# Tuning an antibody against ribosomal protein L30e

The target is 50S ribosomal protein L30e from the TACK group.

Target sequence: MPELDSEIWLARKTGRVEMGIKKVRRLLVTGNEKPKLVILATNIDEDTRAELEYLAKLSGVPVLLYEAGSLQLGRALHKPFFVSAVAILDQGESSILDIVREGGGKDSEQENSTRA

Starting antibody Fv, numbered sequentially along each chain: VH: EVQLVESGGGLVQPGGSLRLSCAASGFTFSKNEMNWVRQAPGKGLEWVGEILPSTFSYTTHYAESVKGRFTISRDDSKNSLYLQMNSLKTEDTAVYYCARGYDFDFSAPYSLWGDAPWGQGTTVTVSS VL: DIVMTQTPLSLSVTPGQPASISCKSSQSVLFSDGDSALNWVLQKPGQSPQRLIYEESYRDSGVPDRFSGSGSGTDFTLKISRVEAEDVGVYYCMQDRVLRTFGQGTKLEIK

Folding the sequences together gives this model.
């Protein structure tokens, strides 16, 4: 959890992220730039969660459930408000995309960057 | 309450060395990015450098004006931040402040990003 | 380094009147989410600096709502809707998108 929070912060700092239910929905529906990962806080409204999980499945976008809740997710993004949904468009120098991958022999191609 | 106390300032000749310390209390020092900032007499603030917490392998970055001459370090077991200054120049004369940077203690009981006062500063004078 | 340029460098304001301080960055400090890595710091006379605003517009705890920040990715403004005597000091903008750099400071005085 602390390592996940630091990777979320680093993805925002060095990469590209979008936050908010409406923005994440738009990215999944429009397809202009497909997210590489969607993060949903576990305390998100159940109907909204089901909708976003369905849209992400249709688009082939992995979903990570953020168990600490939307207040903590906002804090990881350095925001003074609750954040229930995040889209990672570019992980930057973070390893956030590797956290959702399976298997012990992971490649590090997405992580080949200088960290700040 | 957060407190930062700088020490180690003094008078030193050009080319000399000096080590500043900053004692921290009232927050989880080991999870905070820490910074040194200086202020020359009658001048504005100038960022000197940063050191990230252990999650980021204590990575450091420096302003171009001090790179290669100054080294930032920390001892998390002592809640202490350090600035080793070598090859000092007269333009390094300033009050040196330590300050918190990003707070990676994401625990829910704290308010987001408490704005701690900076330390009181310690004066470094570099002159013949 | 990203250069931060403040105007004016000095400002004298009648109590109760508004004040506005401008800050420009040499490069965008914008995040993709629409906020900017732009902070405002106040140094009151004889005191250490303290942050007022982070990420362009979010006030730190205890900062009165008469202070507001706004901007774009390169042009930022700090406004004080009604200046009070306790507001005197030097105001700095500071970017933390790429390392950290301060503006030159704006000295705010009463009358």
């Amino acid at each position: 959890m602390p390592e996940l929070d630091s990777e979320i912060w680093l993805a925002r700092k060095t990469g590209r992220v979008e936050m908010g239910i409406k923005k994440v929905r738009r990215l999944l529906v429009t397809g202009n730039e497909k997210p590489k990962l969607v993060i949903l806080a576990t305390n998100i409204d159940e109907d909204t969660r089901a909708e976003l999980e369905y849209l992400a499945k249709l688009s082939g976008v992995p979903v990570l459930l953020y168990e600490a809740g939307s207040l903590q997710l906002g804090r990881a993004l350095h925001k003074p408000f609750f954040v229930s949904a995040v889209a990672i468009l570019d992980q930057g120098e973070s390893s956030i995309l590797d956290i959702v991958r399976e298997g012990g022999g992971k490649d590090s191609e997405q992580e080949n960057s200088t960290r700040a | 309450e957060v407190q930062l106390v700088e020490s180690g300032g003094g008078l030193v000749q050009p080319g000399g060395s000096l080590r500043l310390s900053c004692a921290a209390s009232g927050f989880t020092f080991s999870k905070n990015e820490m910074n040194w900032v200086r202020q020359a007499p009658g001048k504005g603030l100038e960022w000197v450098g940063e050191i990230l917490p252990s999650t980021f392998s204590y990575t450091t970055h420096y302003a171009e004006s001090v790179k290669g001459r100054f080294t930032i370090s920390r001892d998390d077991s002592k809640n202490s931040l350090y600035l080793q200054m070598n090859s000092l120049k007269t333009e390094d004369t300033a009050v040196y402040y330590c300050a918190r940077g990003y707070d990676f203690d994401f625990s829910a009981p704290y308010s987001l990003w408490g704005d701690a006062p900076w330390g009181q500063g310690t004066t470094v004078t570099v002159s013949s | 380094d990203i250069v931060m340029t403040q105007t004016p460098l000095s400002l004298s304001v009648t109590p109760g009147q508004p004040a506005s301080i401008s800050c420009k960055s040499s490069q965008s400090v914008l995040f993709s989410d629409g906020d900017s890595a732009l902070n405002w710091v106040l140094q009151k006379p004889g005191q250490s600096p303290q942050r007022l605003i982070y990420e362009e517009s979010y006030r730190d705890s205890g900062v009165p709502d008469r202070f507001s920040g706004s901007g774009s990715g390169t042009d930022f403004t700090l406004k004080i809707s009604r200046v009070e005597a306790e507001d005197v000091g030097v105001y700095y903008c500071m970017q933390d998108r790429v390392l950290r750099t301060f503006g030159q400071g704006t000295k705010l005085e009463i009358k």

Every structure and outcome here is inferred from computer predictions rather than measured.

## Heavy CDR3 and the light chain

Heavy Phe106 rests against target Asp5, Arg75 and Ala76, its backbone hydrogen-bonding to Gln72. Light Phe31 lies against target Arg12 and Lys13. Should we expect leucine in place of each to leave binding intact, or change it?

Prediction: Change it, much for the worse. No reliable pose emerges. Aromatic rings may matter here, but neither substitution can be blamed alone.

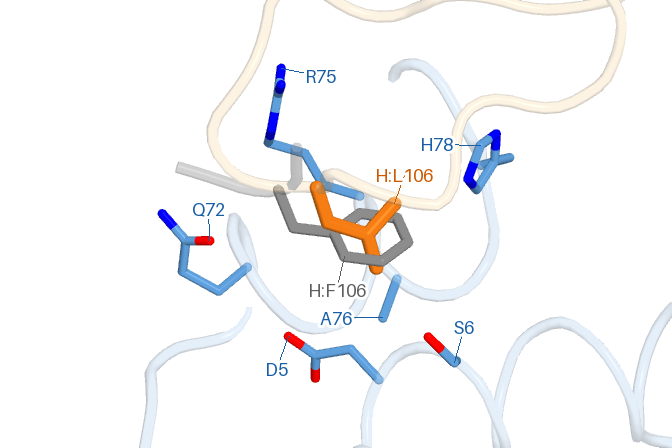
Leucine (orange) in place of heavy Phe106 (gray), with target residues including Asp5, Arg75 and Ala76 in blue. In every panel, a dashed line is a polar contact in that particular model; some don't hold up in repeat predictions, and the text doesn't count them.

Heavy Trp113 touches and hydrogen-bonds to target His78. Is tyrosine in place of both Trp113 and light Phe31 likely to harm binding?

Prediction: No, likely beneficial, and the pair enters the baseline. Both rings keep their packing partners, though the His78 hydrogen bond goes. Tyrosine, aromatic with a polar tip, may suit these polar neighbors.

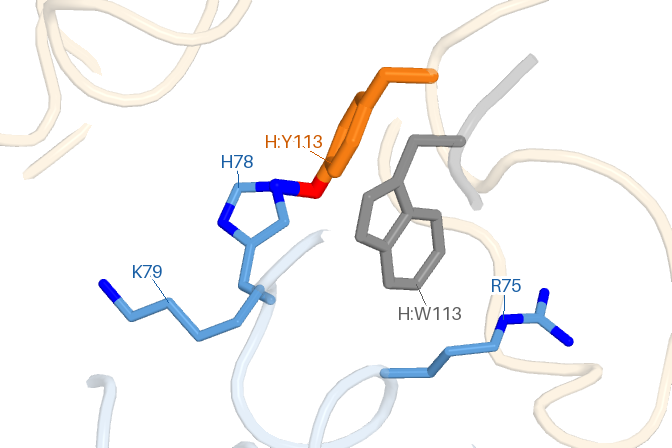
Tyrosine in place of heavy Trp113, near target Arg75, His78 and Lys79.

Light Ser32 touches target Arg16 and hydrogen-bonds to Val17's backbone, while light Glu55 forms salt bridges with target Arg12 and Lys79. How do valine in place of Ser32 and tyrosine in place of Glu55 look?

Prediction: Poor; binding deteriorates. Valine meets target Arg16 and Glu18, and tyrosine hydrogen-bonds to target Arg12 and His78's backbone. That probably cannot repay losing serine's hydrogen bond and glutamate's bridges.

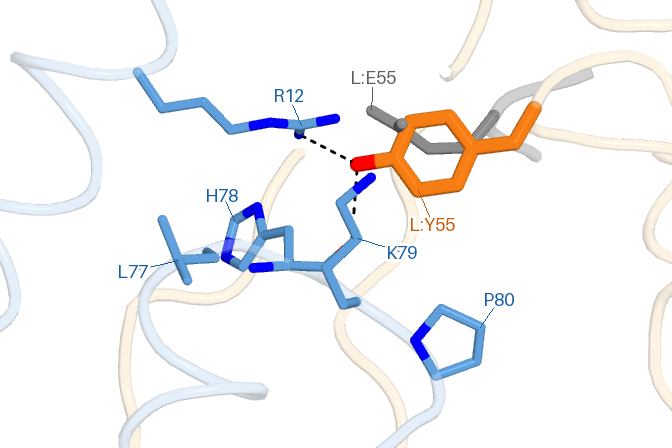
Tyrosine in place of light Glu55, near target Arg12, His78 and Lys79.

Light Tyr54, in the framework, grazes target His78 and Pro80. With methionine in its place, does the binder hold on any differently?

Prediction: Not really. Methionine settles against target His78, apparently an even trade, and tyrosine stays.

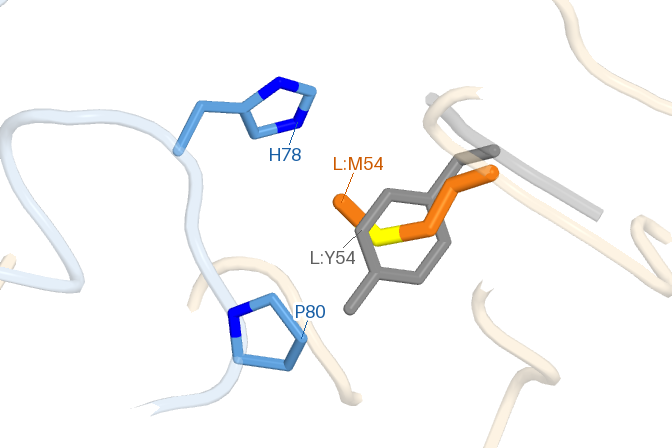
Methionine in place of light Tyr54, near target His78 and Pro80.

Heavy Asp103 only brushes target Arg75. Would a variant with tyrosine in its place bind better or worse than the baseline?

Prediction: Far worse. Tyrosine skims target His78, and heavy Phe106's backbone hydrogen bond, which goes to target Arg75 in the baseline, shifts back to Gln72. These small changes hardly explain the drop, though losing negative charge near arginine may contribute.

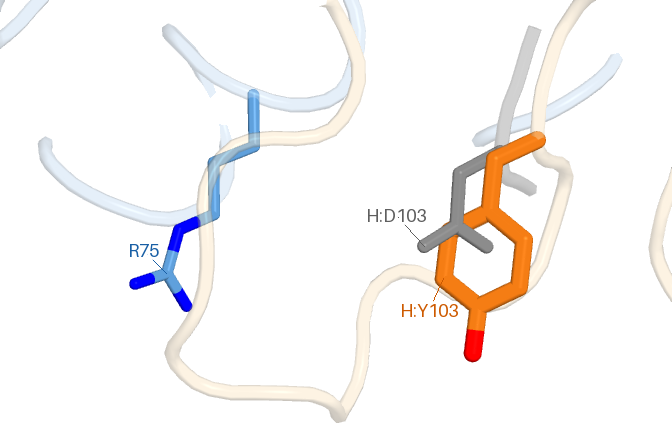
Tyrosine in place of heavy Asp103, near target Arg75.

## Heavy CDR2 and light CDR1

Heavy Leu52 has no consistent target contact. Does phenylalanine in its place rate as positive, negative or null for affinity?

Prediction: Positive, most likely, and it joins the baseline. The larger side chain reaches target Trp9, plausibly filling a gap, and light Tyr31 gains a hydrogen bond to target Lys13.

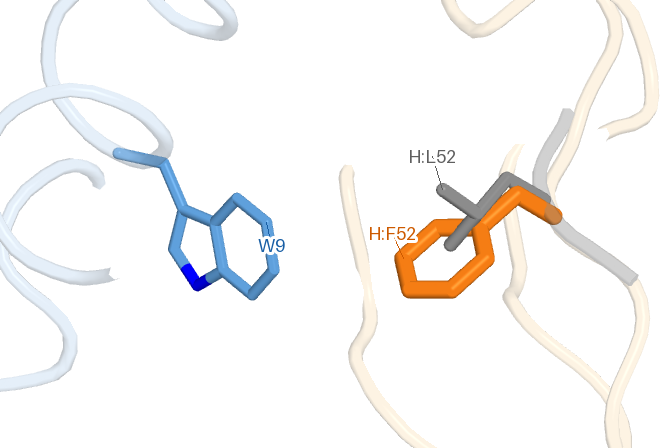
Phenylalanine in place of heavy Leu52, near target Trp9.

Heavy Phe52 now meets target Trp9, while light Asp33 bridges target Arg12 and Lys79 and touches Met19. Should valine in place of Phe52, with serine in place of Asp33, leave binding intact or change it?

Prediction: Change it, sharply for the worse. With no dependable pose, we can only suspect the lost ring, the lost charge or both.

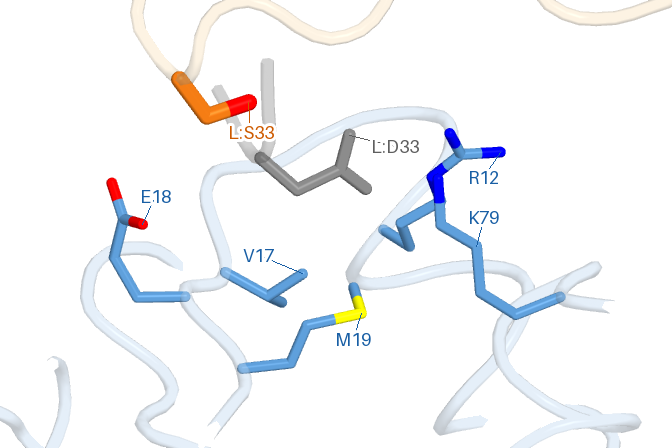
Serine in place of light Asp33, laid onto the earlier pose near target Arg12, Met19 and Lys79.

## Around the rim

Heavy Ser107 lightly touches target Gln72 and Arg75. Is asparagine in its place likely to be harmful?

Prediction: No, likely neutral, so serine stays. Asparagine brushes the same pair, apparently adding little.

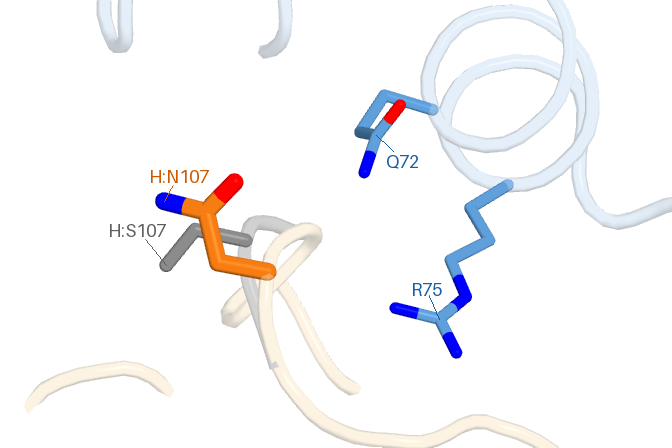
Asparagine in place of heavy Ser107, near target Gln72 and Arg75.

Light Val98 makes no lasting target contact. How does threonine in its place look?

Prediction: Unremarkable, with binding unchanged. The similarly sized threonine also fails to engage the target, and valine remains.

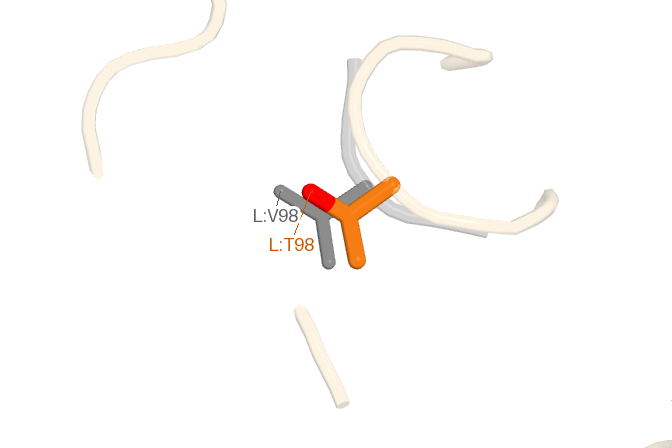
Threonine in place of light Val98, with no target residue close enough to draw.

The next step puts tyrosine in place of the peripheral heavy Ser107 and glutamine in place of the salt-bridging light Asp33. Does the binder hold on any differently?

Prediction: Yes, its hold weakens. Tyrosine reaches target Ala68 and Gln72, but glutamine finds no steady partner and light Ser32 loses its contacts. Since neutral glutamine cannot form salt bridges, it is a plausible cause, though untested alone.

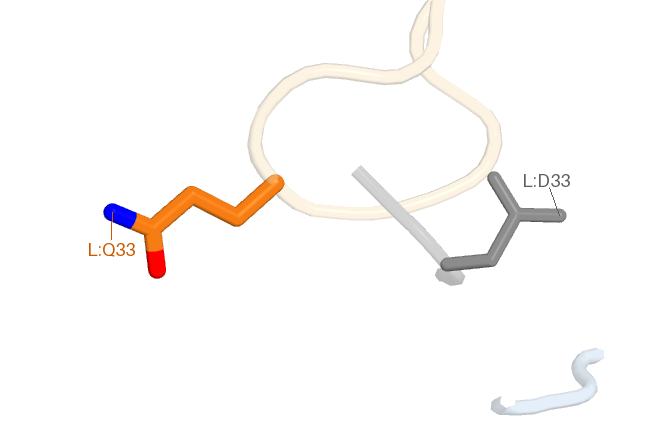
Glutamine in place of light Asp33, with the old binder laid onto the new pose and no target residue close enough to draw.

Heavy Asp115 lacks a steady target partner. Would the variant with lysine in its place bind the target better or worse than the baseline?

Prediction: Better, and the substitution is carried forward. Lysine has no steady partner either, so contacts do not explain the gain.

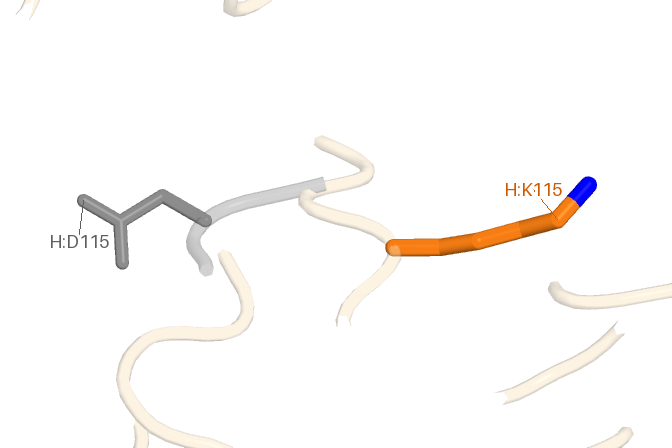
Lysine in place of heavy Asp115, with the old binder laid onto the new pose and no target residue close enough to draw.

## Along the target's first helix

Heavy Phe106 sits against target Asp5, Gln72, Arg75 and Ala76, and light Tyr31 against target Arg12 and Lys13. Is tyrosine in place of Phe106, with glycine in place of Tyr31, positive, negative or null for affinity?

Prediction: Negative, most likely. The new tyrosine hydrogen-bonds to target His78, but light Tyr54 and Glu55 lose touch with that residue, and glycine holds nothing. Removing the light-chain ring may outweigh any gain, although the substitutions are not separated.

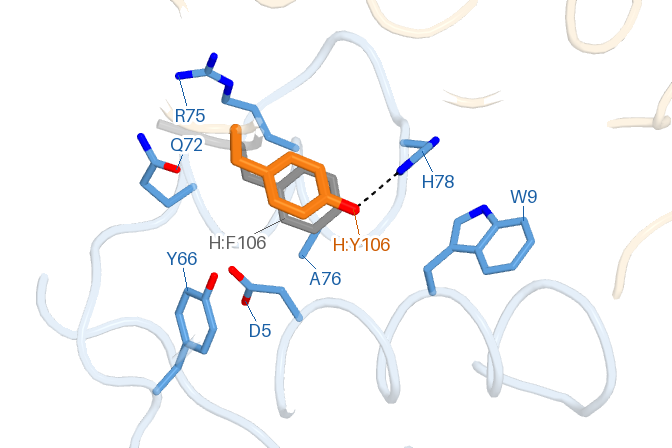
Tyrosine in place of heavy Phe106, near target Asp5, Arg75, Ala76 and His78.

Heavy Thr55 hydrogen-bonds to target Ser6. Should we expect isoleucine in its place to leave binding intact, or change it?

Prediction: Leave it intact, and threonine stays. Isoleucine leans on target Pro2 and Ser6, perhaps offsetting both the missing hydrogen bond and heavy Phe56's lost contact with target Leu10.

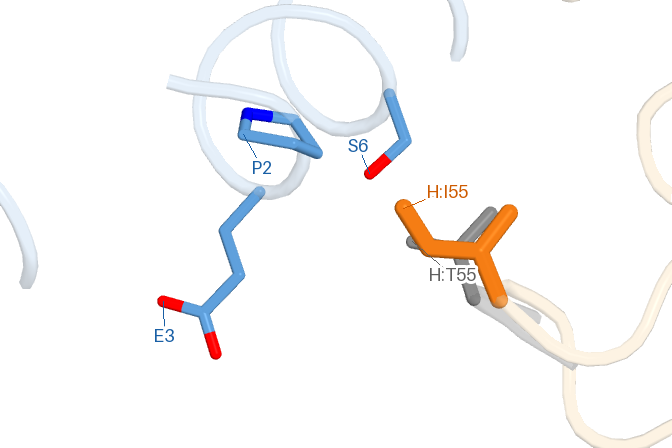
Isoleucine in place of heavy Thr55, near target Pro2, Glu3 and Ser6.

Heavy Phe52 and Tyr102 both contact target Trp9; Tyr102 also touches target His78 and hydrogen-bonds to Lys13. Is methionine in place of Phe52, with tryptophan in place of Tyr102, likely to be harmful?

Prediction: Yes, likely very harmful. No trustworthy pose is found. The packing around target Trp9 may depend on the shape of either ring or both.

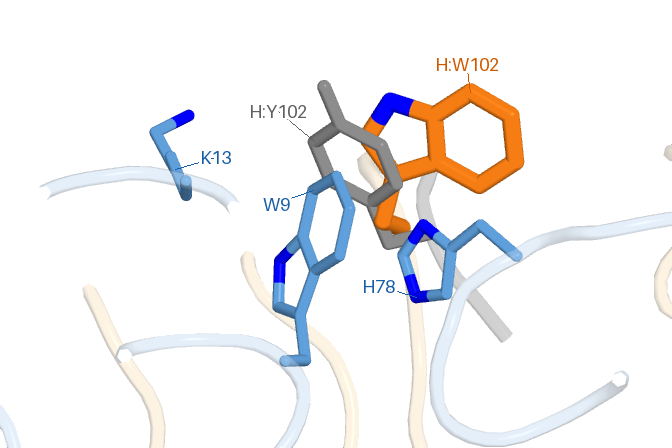
Tryptophan in place of heavy Tyr102, with target Trp9, Lys13 and His78.

## Beside target Lys79

Light Asp35 forms a salt bridge with target Lys79. How does serine in its place look?

Prediction: Unremarkable, with binding about the same, so aspartate remains. Serine hydrogen-bonds to that lysine, which may suffice while light Asp33 and Glu55 supply the charge.

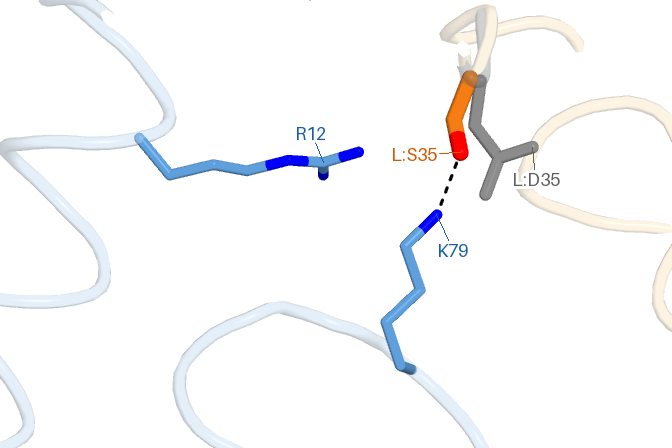
Serine in place of light Asp35, near target Arg12 and Lys79.

## The whole interface

The best design carries heavy Phe52, Tyr113 and Lys115 with light Tyr31, and is predicted to bind far better than the start.

Final sequence: VH: EVQLVESGGGLVQPGGSLRLSCAASGFTFSKNEMNWVRQAPGKGLEWVGEIFPSTFSYTTHYAESVKGRFTISRDDSKNSLYLQMNSLKTEDTAVYYCARGYDFDFSAPYSLYGKAPWGQGTTVTVSS VL: DIVMTQTPLSLSVTPGQPASISCKSSQSVLYSDGDSALNWVLQKPGQSPQRLIYEESYRDSGVPDRFSGSGSGTDFTLKISRVEAEDVGVYYCMQDRVLRTFGQGTKLEIK

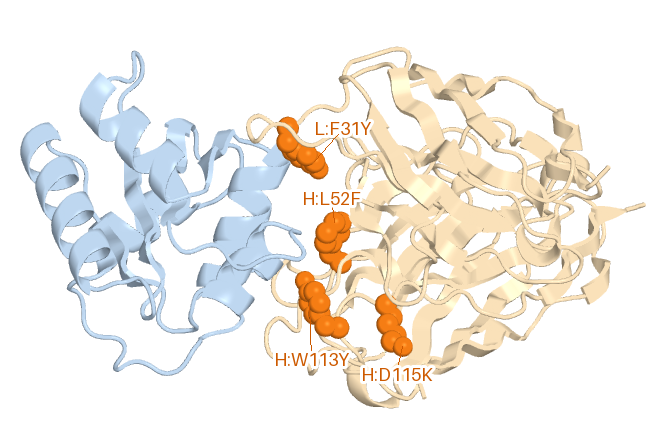
The final complex, with the target pale blue, the binder pale orange and the changed side chains as orange spheres.

The predictions favor aromatic packing backed by complementary charge. Heavy Phe52, Phe56, Tyr102 and Phe104 gather around target Trp9, heavy Phe106 and Tyr113 meet target Arg75, and light Tyr31 covers target Arg12 and Lys13. Acidic side chains at light 33 and 55 pair with target Arg12 and Lys79, while light Ser32 hydrogen-bonds to the target backbone. Lysine is preferred to aspartate at heavy 115, for unclear reasons.

Heavy 55 and 107 and light 35, 54 and 98 tolerate the single substitutions tried. The predictions argue against tyrosine at heavy 103 and, from paired substitutions only, against neutralizing light 33 or 55, enlarging heavy 102, or removing the rings at heavy 52, heavy 106 or light 31.